Mutating a nanobody against a PadR-family regulator

The target was a protein from Acidobacteriota containing a PadR transcription regulator N-terminal domain, and the binder was a nanobody. All structures and binding effects described here were computed predictions, not measurements.

Target sequence: MTGRRLLGGFESLLLLAVVRLREGAYGLSIRQELLDRAHRDVASGAIYTALERLERKGFVESWLGEPTAERGGRAKRFYRVTAAGLRAFNDAQRAVQGLSTGLNMKEGKGHA

Starting nanobody: EVQLQASGGGLVQAGGSLRLSCAASRSIANVHNGGWYRQAPGKQRELVASISKYGNAVYPDSVKGRFAISRDNAENTVYLQMNSLKPEDTAVYYCNTLGSDGRAFWGQGTQVTVSS

Predicted complex (target, then binder):
Amino acid sequence: MTGRRLLGGFESLLLLAVVRLREGAYGLSIRQELLDRAHRDVASGAIYTALERLERKGFVESWLGEPTAERGGRAKRFYRVTAAGLRAFNDAQRAVQGLSTGLNMKEGKGHA
Amino acid sequence: EVQLQASGGGLVQAGGSLRLSCAASRSIANVHNGGWYRQAPGKQRELVASISKYGNAVYPDSVKGRFAISRDNAENTVYLQMNSLKPEDTAVYYCNTLGSDGRAFWGQGTQVTVSS
């Protein structure tokens, strides 16, 4: 078992959005995915701040997308979740399940 | 603006190694990504390696395990160590830097030729 660091809720949602987008995860697509699937309209600045923090921790990595002549050739920074990022997500989920064992939270828990 | 000078290319036998260098004219400490790309004749330019200012590196499957990117902020240089070279690695290799603002600067290419 590696590390006991728990991802925050927004960090977990962000990692999931990046995983769902596969090779197409960049600022605007991530924002759209959060809006469409998590019903969260998150400002791009908050997304970039969180992505930078996750990248510093080694949970995501980034690269320059294919340079194209379209739209003046401006590059996109793409992201993907690392193995460490997947483990951090799974550790957070496992910790919640471990603390839930023997508790009746499933019938009356409406929200957190 | 950043000027980039790529060097270290050449002719090498299959199974051999080369180390490419990308020297920057200005400090790269705040550059978000340094990268190496390659373009074979008739093909589109493709990612070979990228490294963030946090040291996180990305490789496509075609070179993973054989190539290693590194950056030396004190020397303002990004390196690509290429091991176990194959004829299909033959290409012009280009380095770049990518800022947090999305601006990219490219070096001139250096030819790598791998004979079988």

Numbering runs sequentially along each chain and follows no antibody scheme. Mutations always refer to the binder, and each step was compared with the parent, the best design up to that point.

The starting nanobody lay across a helix, strands and a loop of the target. In CDR2, Lys53 formed a salt bridge with the target's Glu52, and Tyr54 rested on the same helix. In CDR1, His32 and Asn33 hydrogen bonded to the target's Arg77. Framework residues Tyr37, Leu47 and Trp106 covered the target's Trp63, Leu64 and Pro67, while CDR3 reached its Arg74 and Arg77.

1. The first mutation was N56I in CDR2, where the binder's Asn56 hydrogen bonded to the backbone of the target's Glu55. Here was the call for N56I: predicted binding was down. The variant had no reliable placement on the target. Isoleucine's side chain cannot hydrogen bond, and in this background that loss may have gone uncompensated.

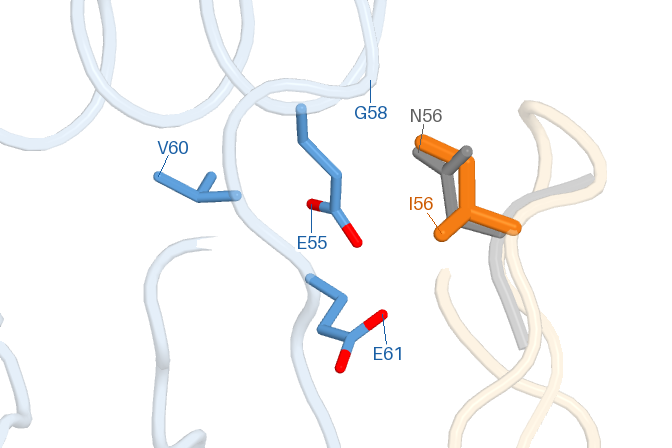
N56I, laid onto the earlier design's pose near the target's Glu55, Gly58, Val60 and Glu61, with the old side chain gray, the new one orange and target residues blue. Here and below, any dashes link polar atoms that lie close in one sampled model; the text counts only contacts that most of the models share.

2. S100R replaced a CDR3 serine that only grazed the target's Arg77. Under S100R, predicted affinity for the target went down. No dependable pose emerged. A positive charge near Arg77 might be unwelcome unless it can reach an acidic partner.

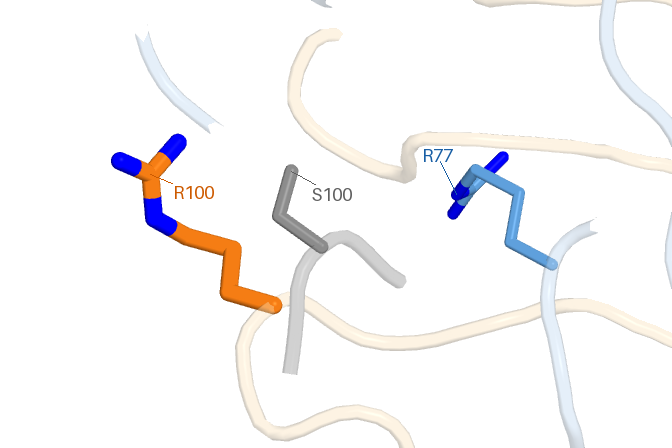
S100R beside the target's Arg77.

3. This step combined S100R with Y54F. The binder's Ser100 brushed the target's Arg77, while Tyr54 lay against Glu52, Glu55 and Arg56 and hydrogen bonded to Glu52. When the pair was tried, binding dropped, per the model, and the complex was uncertain. Since S100R had already lost alone, this said little about removing the tyrosine hydroxyl.

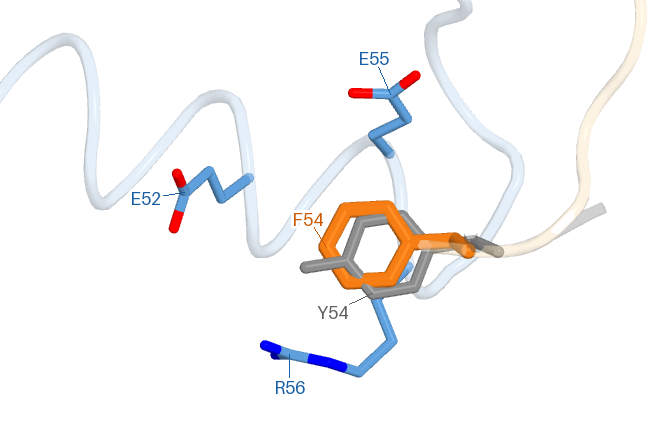
Y54F with the target's Glu52, Glu55 and Arg56.

4. S52I and L98R came next. Ser52 in CDR2 hardly met the target's Glu55, and Leu98 in CDR3 packed against its Leu64 and Arg77. With both introduced, binding was expected to weaken. The model could not settle on a pose. Putting a charge between a leucine and an arginine was a plausible cost, though neither mutation was tested alone.

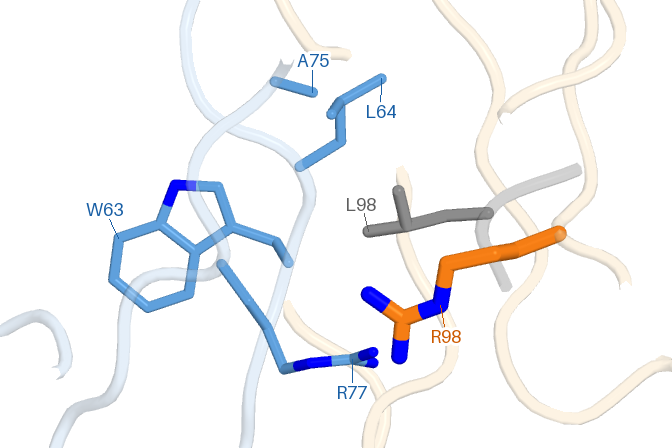
L98R, laid onto the earlier design's pose, with the target's Trp63, Leu64, Ala75 and Arg77.

5. G102H added a side chain to a CDR3 glycine that lightly touched the target's Arg74 and Ala75. The call for G102H was that predicted binding was down. Its placement was doubtful, leaving no contacts to explain the result. A rigid, polar ring may have fitted poorly among the nearby arginines.

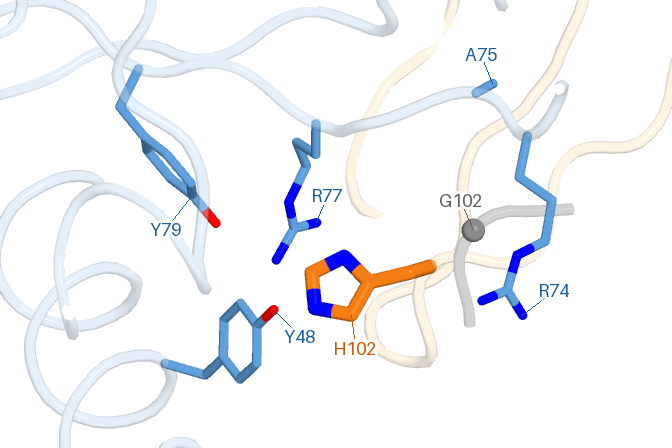
G102H with the target's Tyr48, Arg74, Ala75, Arg77 and Tyr79.

6. Y54F was paired with G102L. The binder's Tyr54 packed on the target helix and hydrogen bonded to Glu52, while Gly102 skimmed Arg74 and Ala75. Under these mutations, predicted affinity went up sharply, and the variant became the parent. Phe54 kept the packing on the target's Glu52, Glu55 and Arg56 without the hydrogen bond. Leu102 lay against Arg74 and Arg77 and made a backbone-to-backbone hydrogen bond with Ala75. Elsewhere, the binder's Ser50 gained a hydrogen bond to the backbone of Ser62, and His32 lost its bond to Arg77. Leucine probably suited the nonpolar stems of the arginines, but the credit could not be divided between the mutations.

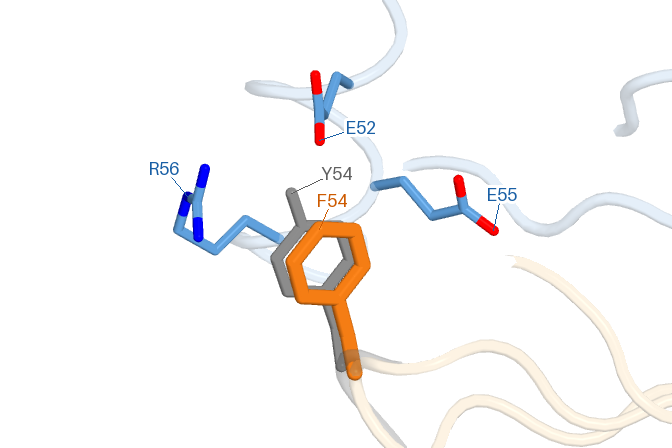
Y54F with the target's Glu52, Glu55 and Arg56.

7. N56D and G99K altered two hydrogen-bonding residues: the binder's Asn56 bonded to the backbone of the target's Glu55, and the backbone of Gly99 bonded to Arg77. When they were tried, binding dropped steeply, per the model. No trustworthy complex was found. Each mutation put a charge near a like charge, so repulsion at either site could have been responsible.

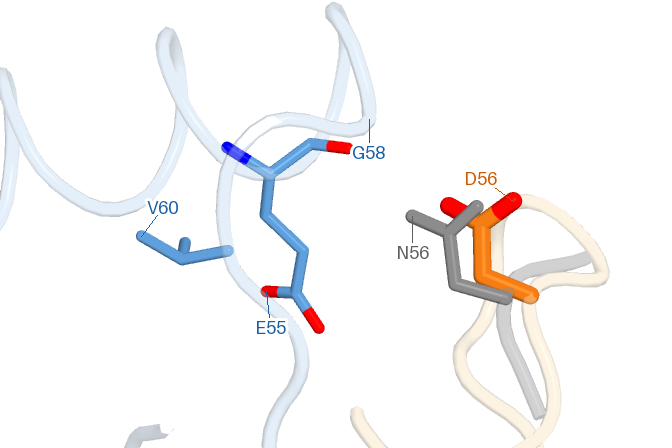
N56D, laid onto the earlier design's pose, with the target's Glu55, Gly58 and Val60.

8. F54Q came with A104S. The binder's Phe54 covered the target helix, and Ala104 in CDR3 touched Leu64 and shared a backbone hydrogen bond with Gly72. With these introduced, binding was expected to weaken greatly, and the pose became unreliable. Both swaps made nonpolar contact residues polar, which probably gave up useful packing.

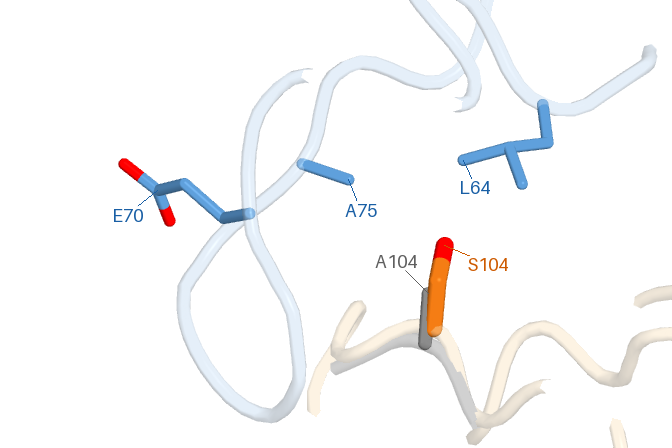
A104S, laid onto the earlier design's pose, with the target's Leu64, Glu70 and Ala75.

9. N56I was applied to the parent carrying Phe54 and Leu102, whose Asn56 still bonded to the backbone of the target's Glu55. Here was the call: predicted binding was up, and this became the parent. Ile56 packed on the target's Glu61, while the binder's Ala104 lost contact with Leu64. The same mutation had lost in step 1. Trading a hydrogen bond for packing seemingly paid only once the rest of the interface was better anchored.

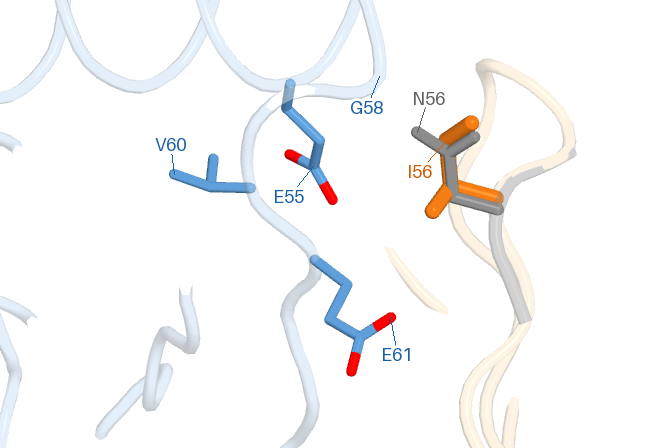
N56I with the target's Glu55, Gly58, Val60 and Glu61.

10. Y59I and D101Q changed residues at the margins: the binder's Tyr59 just reached the target's Arg80, and Asp101 just reached Arg74. Under this pair, predicted affinity went far down. The variant could not be placed with confidence. Such faint contacts did not explain the loss, though the aspartate may have offered longer-range attraction to the target's arginines.

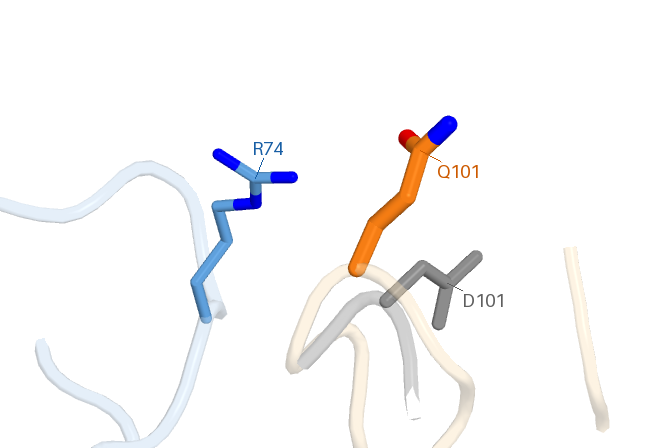
D101Q beside the target's Arg74.

11. F54W and D101Y put larger rings where the binder's Phe54 met the target helix and Asp101 grazed Arg74. When they were tried, binding dropped heavily, per the model. No clear pose remained. Crowding was one possible cause, and losing the negative charge at 101, as in step 10, was another.

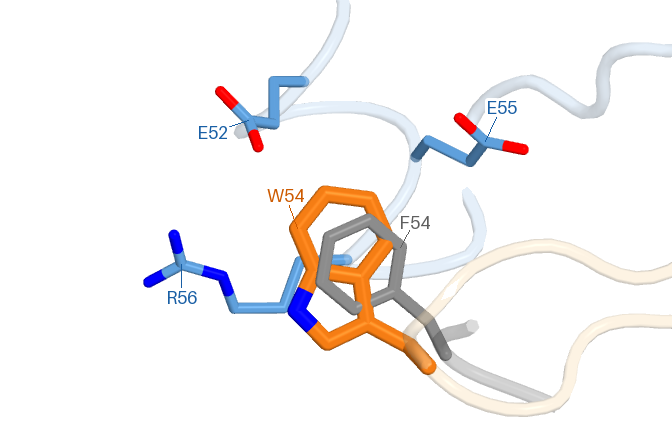
F54W with the target's Glu52, Glu55 and Arg56.

12. N96L and G99D both lay in CDR3. Asn96 made only glancing contact with the target's Leu64, and the backbone of Gly99 bonded to Arg77. With both introduced, binding was expected to weaken markedly. Leu96 did pack on Leu64, but Asp99 held no lasting contact. The binder's Asn33 gained packing on Leu64, Ile56 met Glu55, and Tyr37 bonded to the backbone of Glu66. However, Asn33 and Ser50 lost their bonds to the backbone of the target's Ser62, and Trp106 left Leu64. The new contacts apparently could not replace those anchors. Both charges had now been tried at 99 in losing pairs, hinting that glycine's small size or flexibility mattered.

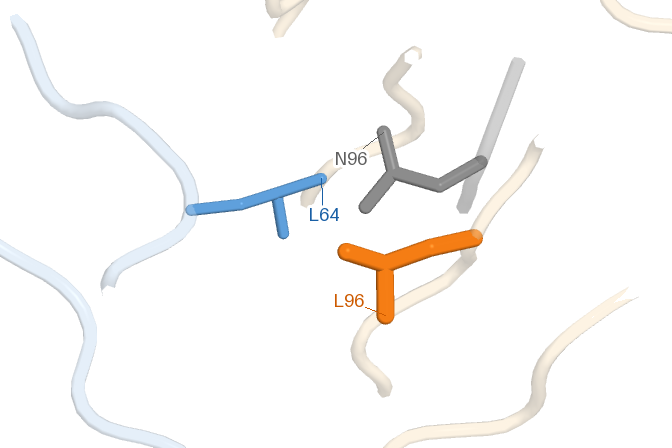
N96L beside the target's Leu64.

13. S52N was combined with S100R, replacing binder serines that scarcely touched the target's Glu55 and Arg77, respectively. The call for this pair was that predicted binding was up, making it the parent. Asn52 hydrogen bonded to Glu55, Arg100 formed a salt bridge with the target's Glu52, and the binder's His32 gained packing on Glu55. Both new side chains thus complemented the helix's glutamates. S100R had lost in steps 2 and 3, so its value probably depended on Asn52 or on the mutations kept since then.

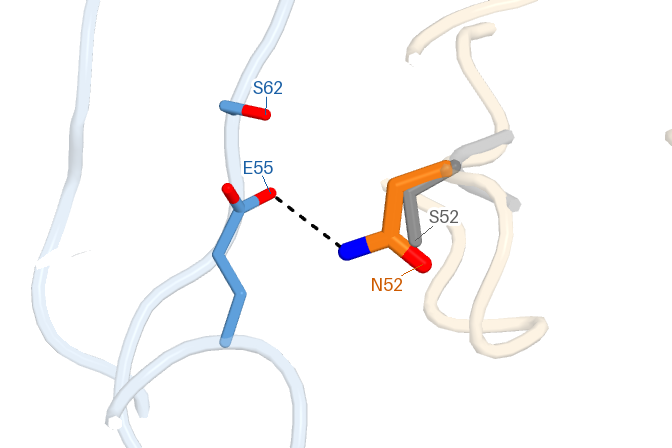
S52N with the target's Glu55 and Ser62.

14. L98F and F105L swapped side-chain types within CDR3. Leu98 packed on the target's Leu64 and Arg77, whereas Phe105 had no consistent target contact. Under these mutations, predicted affinity went down a long way, with no convincing pose. A ring may have been too bulky at 98, or Phe105 may have supported the loop's shape.

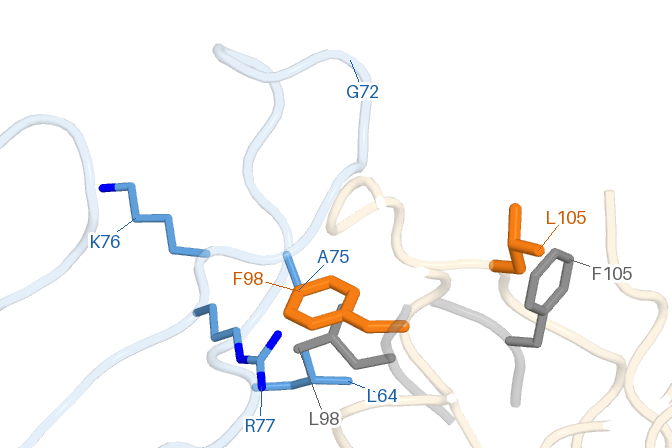
L98F and F105L with the target's Leu64, Gly72, Ala75, Lys76 and Arg77.

15. R100L replaced the binder arginine that paired with the target's Glu52. When it was tried, binding dropped sharply, per the model. The complex was no longer well defined. Leucine cannot make a salt bridge, and this single mutation showed that Arg100 mattered in this parent, most likely through its charge and reach.

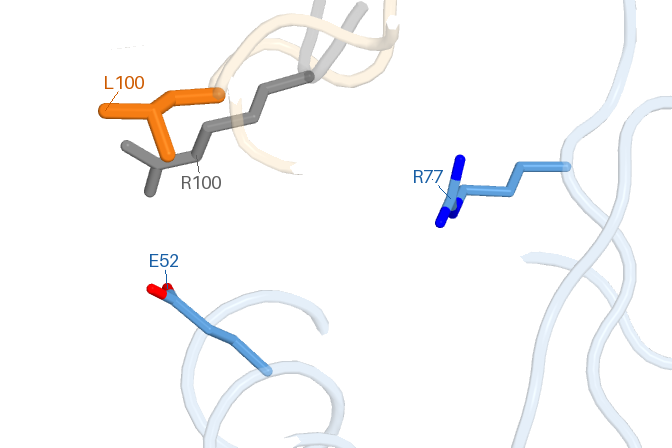
R100L with the target's Glu52 and Arg77.

16. R100Y came with L102W. The binder's Arg100 bridged to the target's Glu52, while Leu102 packed on Arg77 and shared a backbone bond with Ala75. With both introduced, binding was expected to weaken greatly. No secure placement was found. Losing the arginine could have been enough, judging by step 15, so tryptophan's own effect stayed unknown.

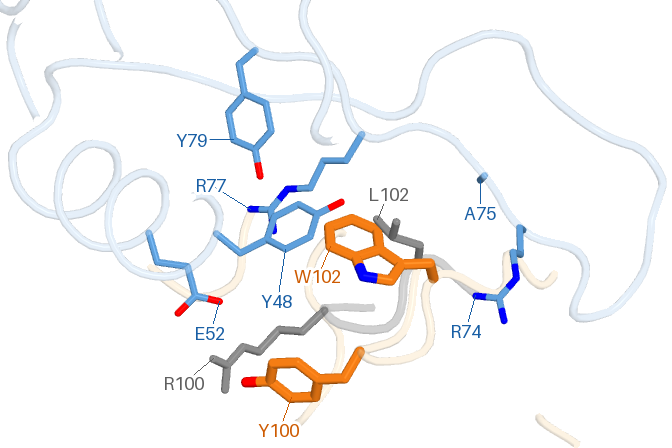
L102W and R100Y with the target's Tyr48, Glu52, Arg74, Ala75, Arg77 and Tyr79.

17. N52L replaced the binder asparagine that hydrogen bonded to the target's Glu55. Here was the call for N52L: predicted binding was far down. The pose was again in doubt. Leucine is similar in size but cannot donate that bond, suggesting that this site needed a polar group. The loss with S52I in step 4 was consistent with that.

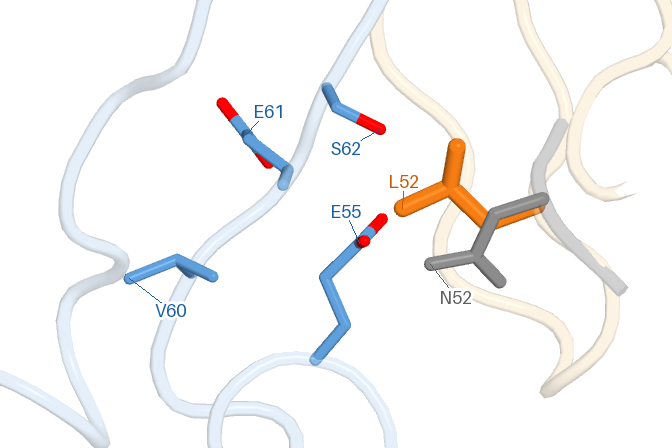
N52L, laid onto the earlier design's pose, with the target's Glu55, Val60, Glu61 and Ser62.

18. N33D was paired with L102D. The binder's Asn33 hydrogen bonded to the target's Ser62 and Arg77, while Leu102 lay on Arg77 and shared a backbone bond with Ala75. Under this pair, predicted affinity went down steeply, and the model offered no firm pose. Nearby arginines did not guarantee a welcome for acids. Aspartate lacks both asparagine's side-chain donor and leucine's nonpolar surface, and either loss may have mattered.

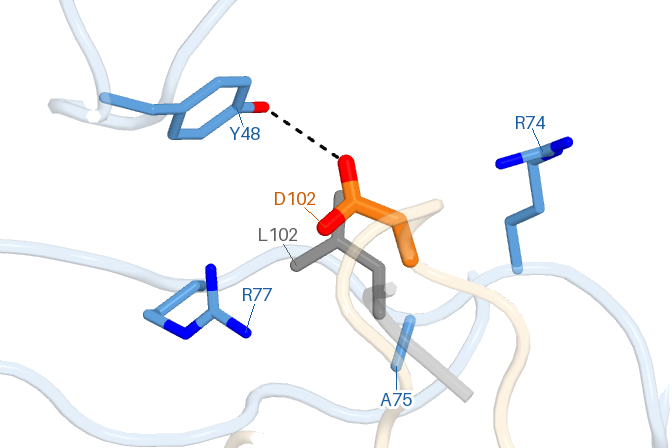
L102D with the target's Tyr48, Arg74, Ala75 and Arg77.

The best design was the one from step 13, carrying S52N, Y54F, N56I, S100R and G102L. It was predicted to bind far better than the starting nanobody, and its interface was modelled with confidence.

Final nanobody: EVQLQASGGGLVQAGGSLRLSCAASRSIANVHNGGWYRQAPGKQRELVASINKFGIAVYPDSVKGRFAISRDNAENTVYLQMNSLKPEDTAVYYCNTLGRDLRAFWGQGTQVTVSS

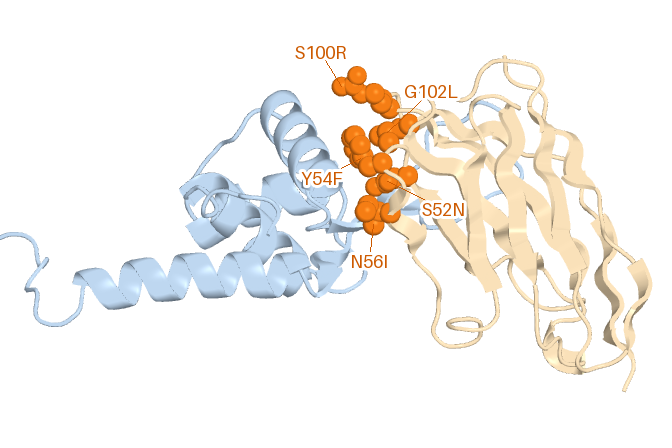
The whole final complex, with the target pale blue, the binder pale orange and the side chains that differ from the start as orange spheres.

On the target's helix, the predictions favored polar and positive partners for the glutamates: Lys53 and Arg100 for Glu52, and Asn52 and His32 for Glu55. Beside them, they favored a phenyl ring at binder position 54 and isoleucine at 56, which finally rested on the target's Gly58. Ile56 and Arg100 helped only after other mutations were in place.

Along the target's strands and loops, the favored design kept Asn33 and Ser50 bonded to the backbone of Ser62. Its Leu47 and Val58 covered Trp63, and Tyr37 and Trp106 covered Leu64 and Pro67. Around the target's Arg77, it used leucines at 98 and 102 and a backbone hydrogen bond from Gly99.

The predictions argued most directly against leucine at binder positions 52 and 100 and histidine at 102. With less certainty, because the mutations came in pairs, they discouraged charges at 98 and 99, acids at 33, 56 and 102, glutamine at 54, larger rings at 54, 98 and 102, and removal of Asp101.